User: The target is NADH:FAD oxidoreductase from Burkholderia cepacia: MHAGEAVQQLKKAFETVASFDFRDALSKASTPVTVVATNGPFGLAGLTCSAVCSVCDRPPTVLLCINRKSYAAGIIKSNGVLSVNWLAAGQAVISQTFAGVGSVPMEERFADKGWQTIATGAPYRMDAAVSFDCTIANIVDVGSHSVIFAEVVARNHAEECTPLIYHRRQYATTRSLAE
The starting nanobody is: EVQLVESGGGVVQPGGSLRLSCAASGFTSDDYSMYWYRQAAGIERELIASIYRGGIIKYVKSVKGRFTISRDNSENTMYLQMNSLRAEDTGLYYCAKQVFYRDSSGIDLRATKTYWGQGTLVTVSS

Computed backbone of the complex, before any changes:
């Protein structure tokens, strides 16, 4: 093999998969369902989000990915605060509402006693499996989405509940494996 | 009659300092968050510093280490000390106060209100 041929092989680019193949394959992985919410000088907003993961614990940081064109994206970024609320199995209706099902006005989505505040003023769901109250540390745009890095400044959790999961385009939950 | 009034803006050379004040009057709640936002020409208002209701202070990356937010509850005044000023710090600086109320229905988000000041201009000449 000539050195020039080896260099050409190393420069070959990999194609990405088609968008719909990507989404189809991703639907087979299970994901916890969250609602991300904010309140602050630019108003109250929230959206259903499945693109959340932990980053590190020093400082305690999560990330989430949101579509830059969503109504909530600009408000979250301008307020600088958010909550992440991992939903419990019985909360599929909350997930559907914050995904836009029923076209419920944003203020009405929060109009019950289950939404409270801790440190930042971002509303959190009291009976969610886990809630983090966060300040935004950094934002990176990737294609149509923003990756938001958020530092956790307060938390709440239910003692015993099963999580709301999205898998194969259906809501699901977990059970402990035998033994 | 609730009011927020900023003061302390002006013209300063790069590397200089200014101290902004935000005087609050007419507020009765002790449960609130306070913020400094700035707006450069052609850009939306951006958060730069905050004191949240729990006492947590945060700064955006571009001002961290140069700006210090503080408040004097006895005078109902928030301050922004701005050091090592740069040309990109030029803009209209707003304070904002978000007040948290509790009502008898237990839905505190409905009672939360945000107030804005009129802004004070900071110009950093290059």
């Amino acid at each position: 093999m000539h050195a020039g041929e080896a260099v050409q092989q190393l420069k070959k680019a990999f194609e990405t998969v088609a968008s719909f193949d990507f989404r189809d394959a991703l639907s087979k992985a299970s994901t916890p369902v969250t609602v991300v919410a904010t309140n602050g000088p630019f108003g109250l907003a929230g959206l259903t989000c499945s693109a959340v993961c932990s980053v590190c614990d020093r400082p305690p940081t999560v990330l989430l990915c949101i579509n830059r064109k969503s109504y909530a994206a600009g408000i979250i970024k301008s307020n600088g605060v958010l909550s992440v609320n991992w939903l419990a199995a019985g909360q599929a209706v909350i997930s559907q509402t914050f995904a836009g099902v029923g076209s419920v006005p944003m203020e009405e989505r929060f109009a019950d006693k289950g939404w409270q505040t801790i440190a930042t003023g971002a509303p959190y769901r009291m009976d969610a499996a886990v809630s983090f109250d966060c300040t935004i540390a950094n934002i990176v745009d990737v294609g149509s989405h923003s990756v938001i890095f958020a530092e956790v400044v307060a938390r709440n959790h239910a003692e015993e509940c099963t999580p709301l999961i999205y898998h194969r385009r259906q809501y699901a939950t977990t059970r402990s494996l035998a033994e | 009659e609730v009011q927020l009034v900023e003061s302390g803006g002006g013209v300063v050379q790069p590397g200089g300092s200014l101290r902004l004040s935000c005087a609050a009057s007419g507020f009765t709640s002790d449960d609130y968050s306070m913020y400094w936002y700035r707006q450069a020409a052609g850009i939306e208002r951006e958060l730069i510093a905050s004191i949240y209701r729990g006492g947590i202070i945060k700064y955006v990356k571009s001002v961290k280490g140069r700006f210090t937010i503080s408040r004097d509850n006895s005078e109902n005044t928030m301050y922004l000390q701005m050091n090592s000023l740069r040309a990109e710090d030029t803009g209209l600086y707003y304070c904002a106060k978000q007040v948290f109320y509790r009502d008898s229905s237990g839905i505190d988000l409905r009672a939360t209100k945000t107030y804005w000041g009129q802004g004070t201009l900071v110009t950093v000449s290059s």

Expert: All structures and effects on binding here are computed, not measured, and reflect how a structure prediction model rates the interface.

User: Numbering sequentially along each chain, what do the binder mutations p.Arg53Tyr, p.Gly54Met and p.Ile56Met do?

Expert: In CDR2, Arg53 hydrogen-bonds to target Thr117 and rests on Ala119, which Gly54 grazes, while Ile56 meets target Val153. The variant is far less likely to bind, by the model. It has no reliable pose, so contacts cannot explain why. The starting design remains the incumbent.

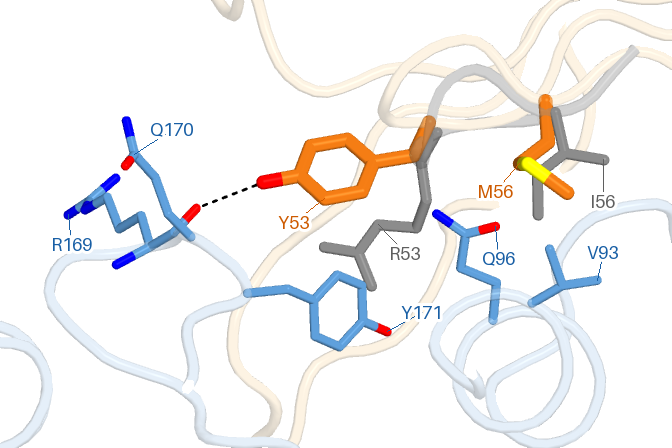
Mutations p.Arg53Tyr and p.Ile56Met near target Val93, Gln96 and Tyr171, with the old binder overlaid on the new pose (old side chains gray, new orange, target blue). These views use one predicted model apiece and draw its polar contacts as dashes; some don't hold up in repeat predictions, and the text doesn't count them.

User: What about p.Met34Glu, p.Arg53Leu and p.Gln98Met?

Expert: Met34 in CDR1 has no stable contact, Arg53 engages target Thr117 and Ala119, and Gln98 in CDR3 lies against target Gly40. Predicted affinity decreases sharply, and the binder's placement is uncertain. Position 34 usually faces a nanobody's core, where a charge could be disruptive, but its effect is not isolated.

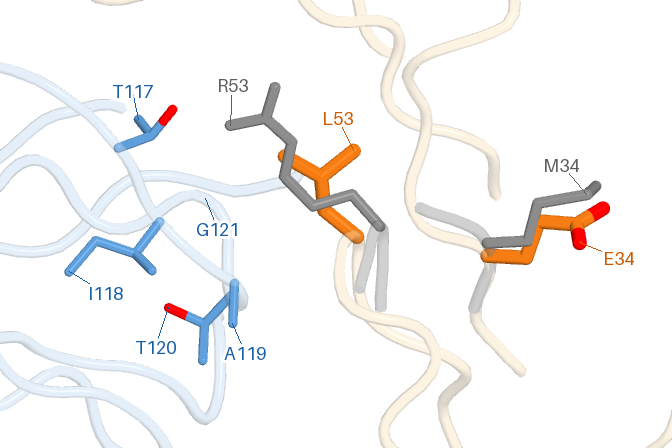
Mutations p.Arg53Leu and p.Met34Glu with target Thr117 through Gly121.

User: And p.Ser33His, p.Tyr52Ile and p.Ser105Asp?

Expert: Tyr52 in CDR2 sits against target Val81, Thr120 and Thr135, while Ser33 in CDR1 and Ser105 in CDR3 brush target Thr120 and Lys113, respectively. This variant comes out far behind in the prediction. No dependable pose emerges, and losing the aromatic ring is one possible cause.

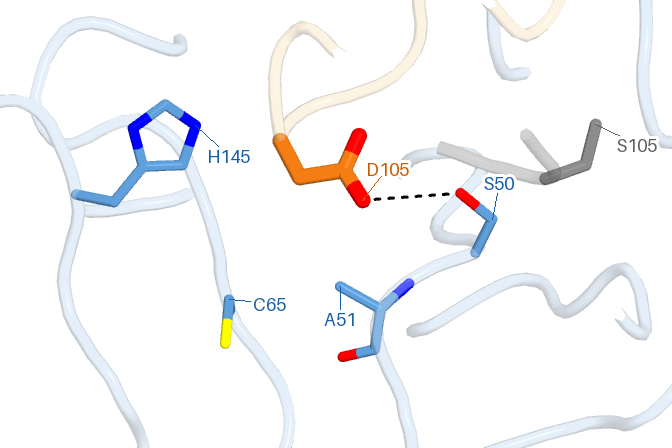
Mutation p.Ser105Asp near target Ser50, Cys65 and His145, with the old binder overlaid on the new pose.

User: How do p.Asp103Ser, p.Asp108Thr and p.Ala111Phe fare?

Expert: Of these CDR3 residues, only Asp108 reaches the target, lightly, at Gln116 and Thr117. The variant is superior by the score and becomes the incumbent. Thr108 grazes target Gln116, Ser103 and Phe111 make no lasting contact, and binder Thr112 gains a hydrogen bond to target Asn39. The loop may settle more favorably, though no single mutation can take the credit.

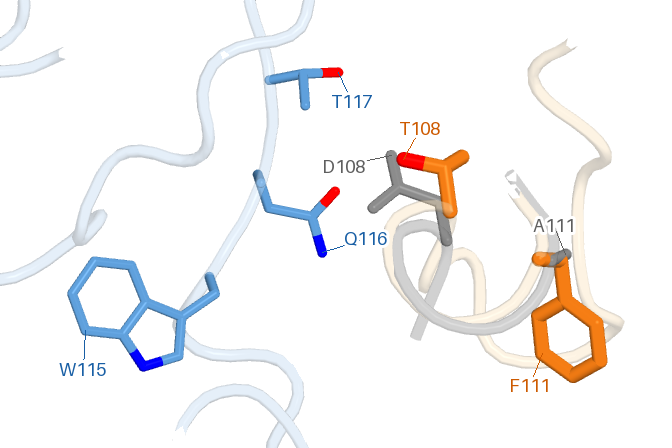
Mutations p.Asp108Thr and p.Ala111Phe with target Trp115, Gln116 and Thr117.

User: What does p.Thr108Asn do?

Expert: Thr108 only skims target Gln116. Predicted affinity is essentially unchanged, so threonine stays. Asn108 has no stable contact and the bond to target Asn39 disappears, but binder Arg53 adds a backbone bond to target Ala119, and binder Ser105 engages target Lys113 and Gln116. These changes may cancel out.

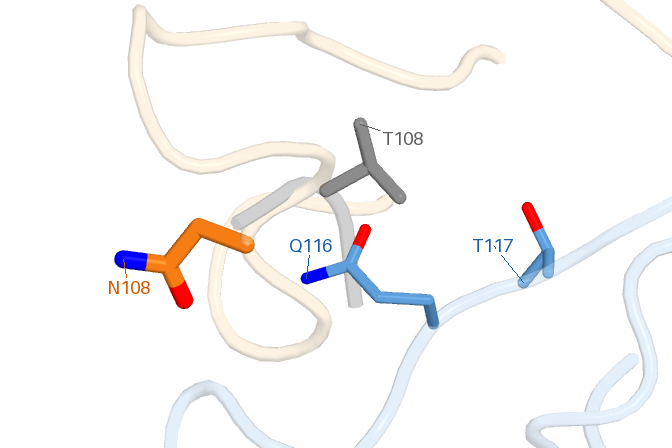
Mutation p.Thr108Asn with target Gln116 and Thr117.

User: And p.Gln98His?

Expert: Gln98 rests on Gly40 in a target loop. The variant is inferior by the score and is dropped. His98 keeps that contact and hydrogen-bonds to the Gly40 backbone, while binder Tyr37 and Thr108 gain contacts with target Ser78 and Phe110, respectively. However, binder Tyr52 and Arg53 lose their packing against target Thr120 and Ala119. The ring may shift the binder at CDR2's expense.

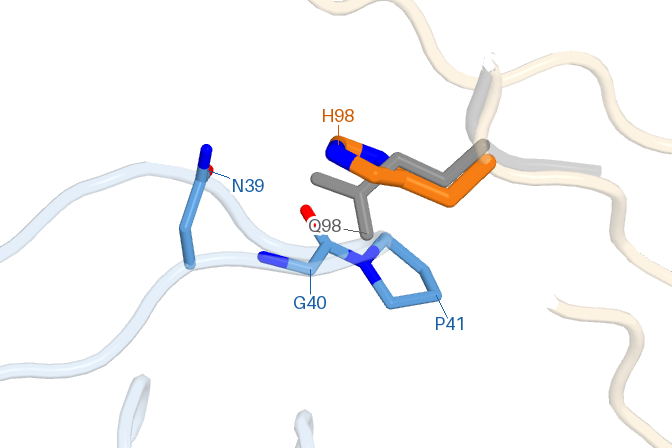
Mutation p.Gln98His with target Asn39, Gly40 and Pro41.

User: What about p.Arg102Lys?

Expert: Arg102 in CDR3 has no regular partner on the target. The variant comes out slightly ahead in the prediction and is the new incumbent. Lys102 has no partner either, so contacts do not explain the small gain.

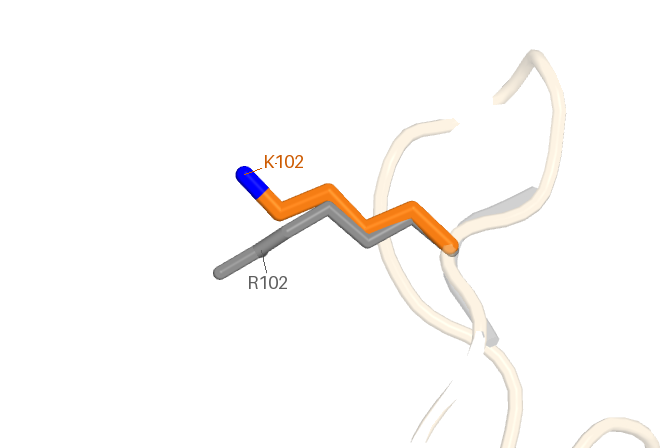
Mutation p.Arg102Lys, with no target residue near enough to draw.

User: What happens with p.Ser33Asn, p.Arg53Ile and p.Ile56His?

Expert: Ser33 brushes target Thr120, and Ile56 meets target Val153. In the incumbent, Arg53 hydrogen-bonds to target Thr117 and the Ile118 backbone and rests on Ala119. Predicted affinity increases, and all three mutations carry forward.

Asn33 hydrogen-bonds to the backbone of target Thr120, while Ile53 only grazes Ala119 and His56 has no stable contact. Binder Lys58 and Ile107 gain hydrogen bonds to target Thr135 and Gln116, respectively, and binder Leu109 settles against target Trp115. Asparagine's longer reach and these adjustments may outweigh the lost contacts, though the mutations are not separated.

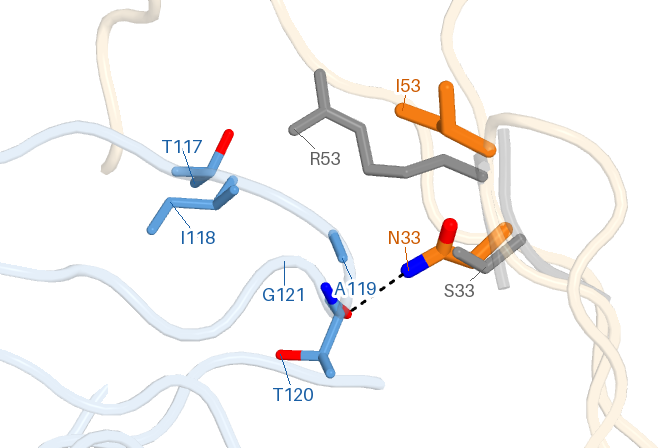
Mutations p.Arg53Ile and p.Ser33Asn with target Thr117 through Gly121.

User: What does p.Tyr52Ile do alone?

Expert: Tyr52 spans target Val81 and Thr135, both in strands, and Thr120 in a loop. By the model, the variant is much less likely to bind. Ile52 reaches only target Ala119 and Thr120. Despite some new contacts elsewhere, the hydrogen bonds to target Thr135 and Gln116 vanish, and binder Arg45 leaves target Phe42. A short, branched side chain probably cannot bridge the surface that tyrosine covers.

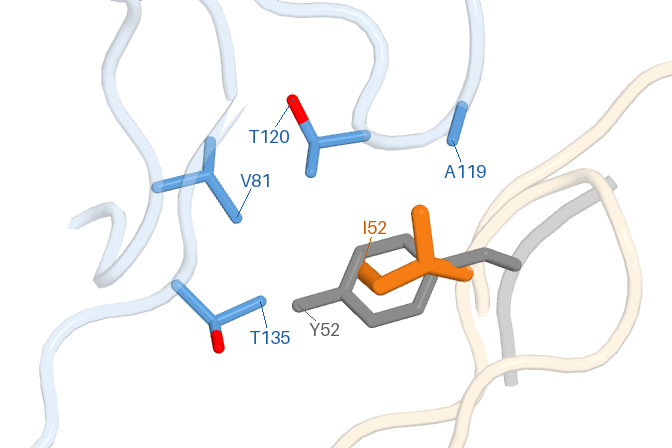
Mutation p.Tyr52Ile with target Val81, Ala119, Thr120 and Thr135.

User: And p.Thr114Val?

Expert: Thr114 in CDR3 lies against target Pro41. The prediction is about level, so the incumbent stands. Val114 keeps the contact, suggesting that shape matters more here than the hydroxyl. Binder Arg110 gains packing against target Glu107 and Ala111, while binder Ile107 loses its bond to target Gln116.

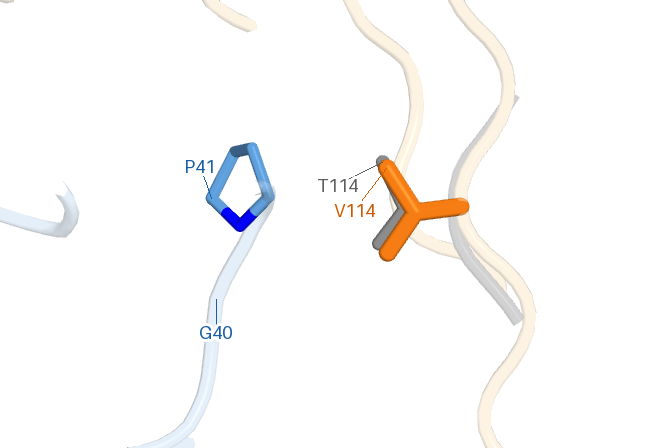
Mutation p.Thr114Val with target Gly40 and Pro41.

User: How about p.Ile53Pro, p.Gly106Tyr and p.Leu109Pro?

Expert: Ile53 and Gly106 lightly touch target Ala119 and Gln116, respectively, while Leu109 in CDR3 nestles among target Phe110, Trp115 and Pro123. The variant is far inferior by the score and cannot be placed reliably. Prolines may distort the loops and remove leucine's hydrophobic fit.

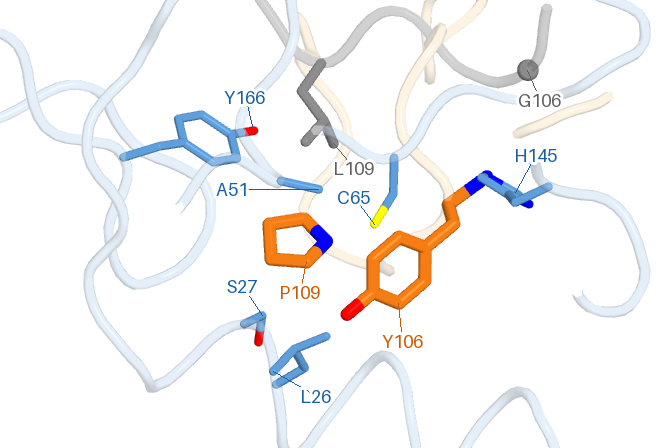
Mutations p.Leu109Pro and p.Gly106Tyr near target Leu26, His145 and Tyr166, with the old binder overlaid on the new pose.

User: What follows from p.Asn33His, p.Leu109Trp and p.Arg110Lys?

Expert: Asn33 bonds to the backbone of target Thr120, Leu109 occupies that same hydrophobic patch, and Arg110 skims target Glu107 and Ala111. Predicted affinity decreases steeply, with no trustworthy pose. Tryptophan may be too bulky, or histidine may lose asparagine's bond.

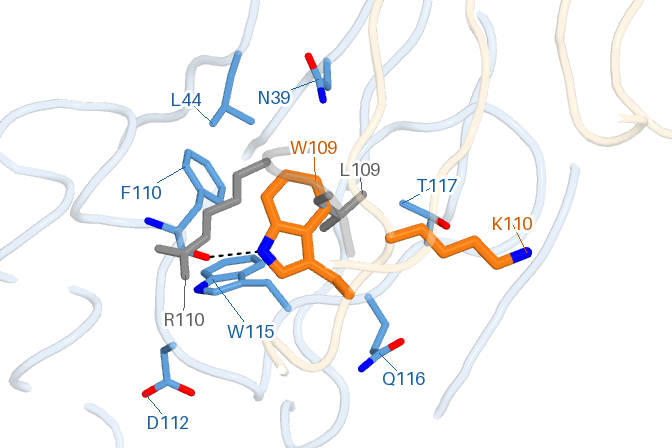
Mutations p.Leu109Trp and p.Arg110Lys near target Leu44, Phe110 and Trp115, with the old binder overlaid on the new pose.

User: And p.Ser29Phe, p.Ile53Arg and p.Lys102Arg?

Expert: Ser29 in CDR1 and Lys102 lack stable contacts, and Ile53 grazes target Ala119. The prediction puts this variant far behind the incumbent, and its pose is unresolved. Both arginines are tolerated in earlier designs, which casts suspicion on Phe29, although the combination could be responsible.

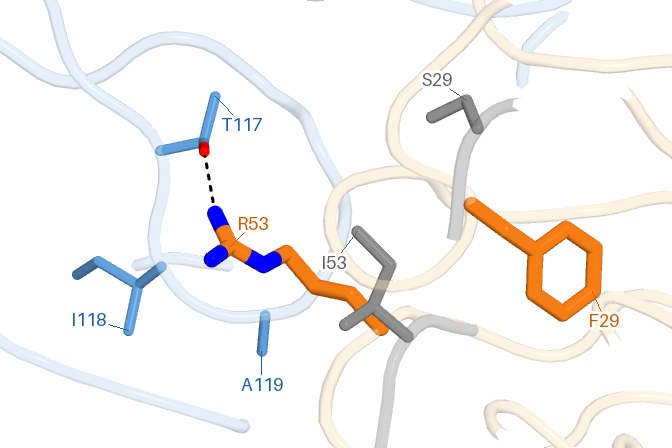
Mutations p.Ile53Arg and p.Ser29Phe with target Thr117, Ile118 and Ala119.

User: What about p.Tyr52Leu, p.Phe100Trp and p.Gly106Gln?

Expert: Tyr52 covers target Val81, Thr120 and Thr135, Phe100 in CDR3 lies on target Gly121, and Gly106 brushes target Gln116. The model rates this variant far less likely to bind. Leu52 loses Thr135, Trp100 keeps Gly121, and Gln106 has no lasting contact. CDR2 gains backbone bonds to target Ala119, but CDR3 loses its hold on target Trp115 and Gln116. The lost Thr135 contact echoes p.Tyr52Ile, though the other mutations may contribute.

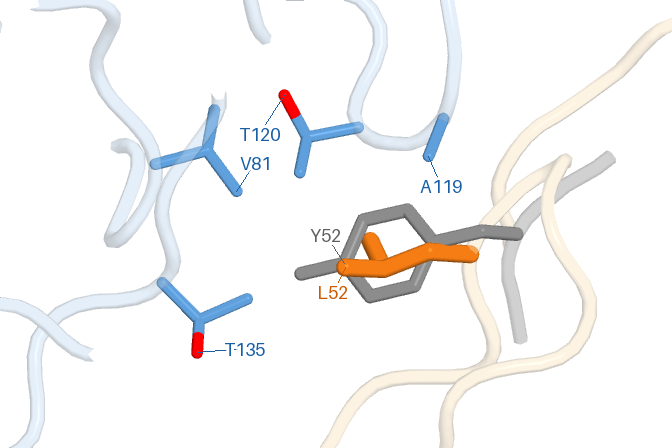
Mutation p.Tyr52Leu with target Val81, Ala119, Thr120 and Thr135.

User: Which design is best overall?

Expert: The incumbent carries p.Ser33Asn, p.Arg53Ile, p.Ile56His, p.Arg102Lys, p.Asp103Ser, p.Asp108Thr and p.Ala111Phe. It comes out far ahead of the start in the prediction, with a confidently modelled interface.

Its sequence is: EVQLVESGGGVVQPGGSLRLSCAASGFTSDDYNMYWYRQAAGIERELIASIYIGGHIKYVKSVKGRFTISRDNSENTMYLQMNSLRAEDTGLYYCAKQVFYKSSSGITLRFTKTYWGQGTLVTVSS

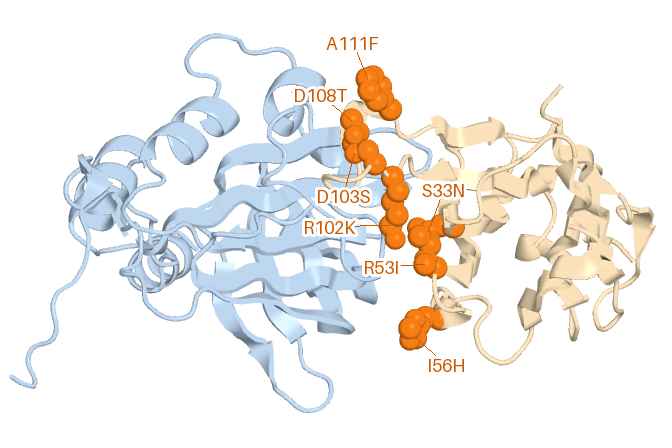
The whole final complex, with the target pale blue, the binder pale orange and side chains that differ from the start as orange spheres.

User: What does this target want from a binder?

Expert: The predictions favor tyrosine at binder position 52, bridging target Val81, Thr120 and Thr135, and glutamine over histidine at 98, against target Gly40. They also appear to favor a medium-sized hydrophobic residue, Leu109, against target Phe110, Trp115 and Pro123, though that rests on combined mutations.

Binder Tyr35, Tyr37, Arg45 and Trp116 surround target Pro41 and Phe42 but are never varied. Nearby, binder position 114 accepts threonine or valine, and elsewhere the ring of binder Phe100 covers target Gly121. Polar links complete the modelled interface: binder Asn33, Thr112 and the Ile107 backbone bond to target Thr120, Asn39 and Gln116, respectively, and binder Lys58 forms a salt bridge with target Glu151.

The predictions disfavor aliphatic replacements for binder Tyr52 and, less certainly, proline or tryptophan at 109, histidine at 33, glutamate at 34 and phenylalanine at 29. An added hydrogen bond need not raise predicted affinity when packing is lost elsewhere.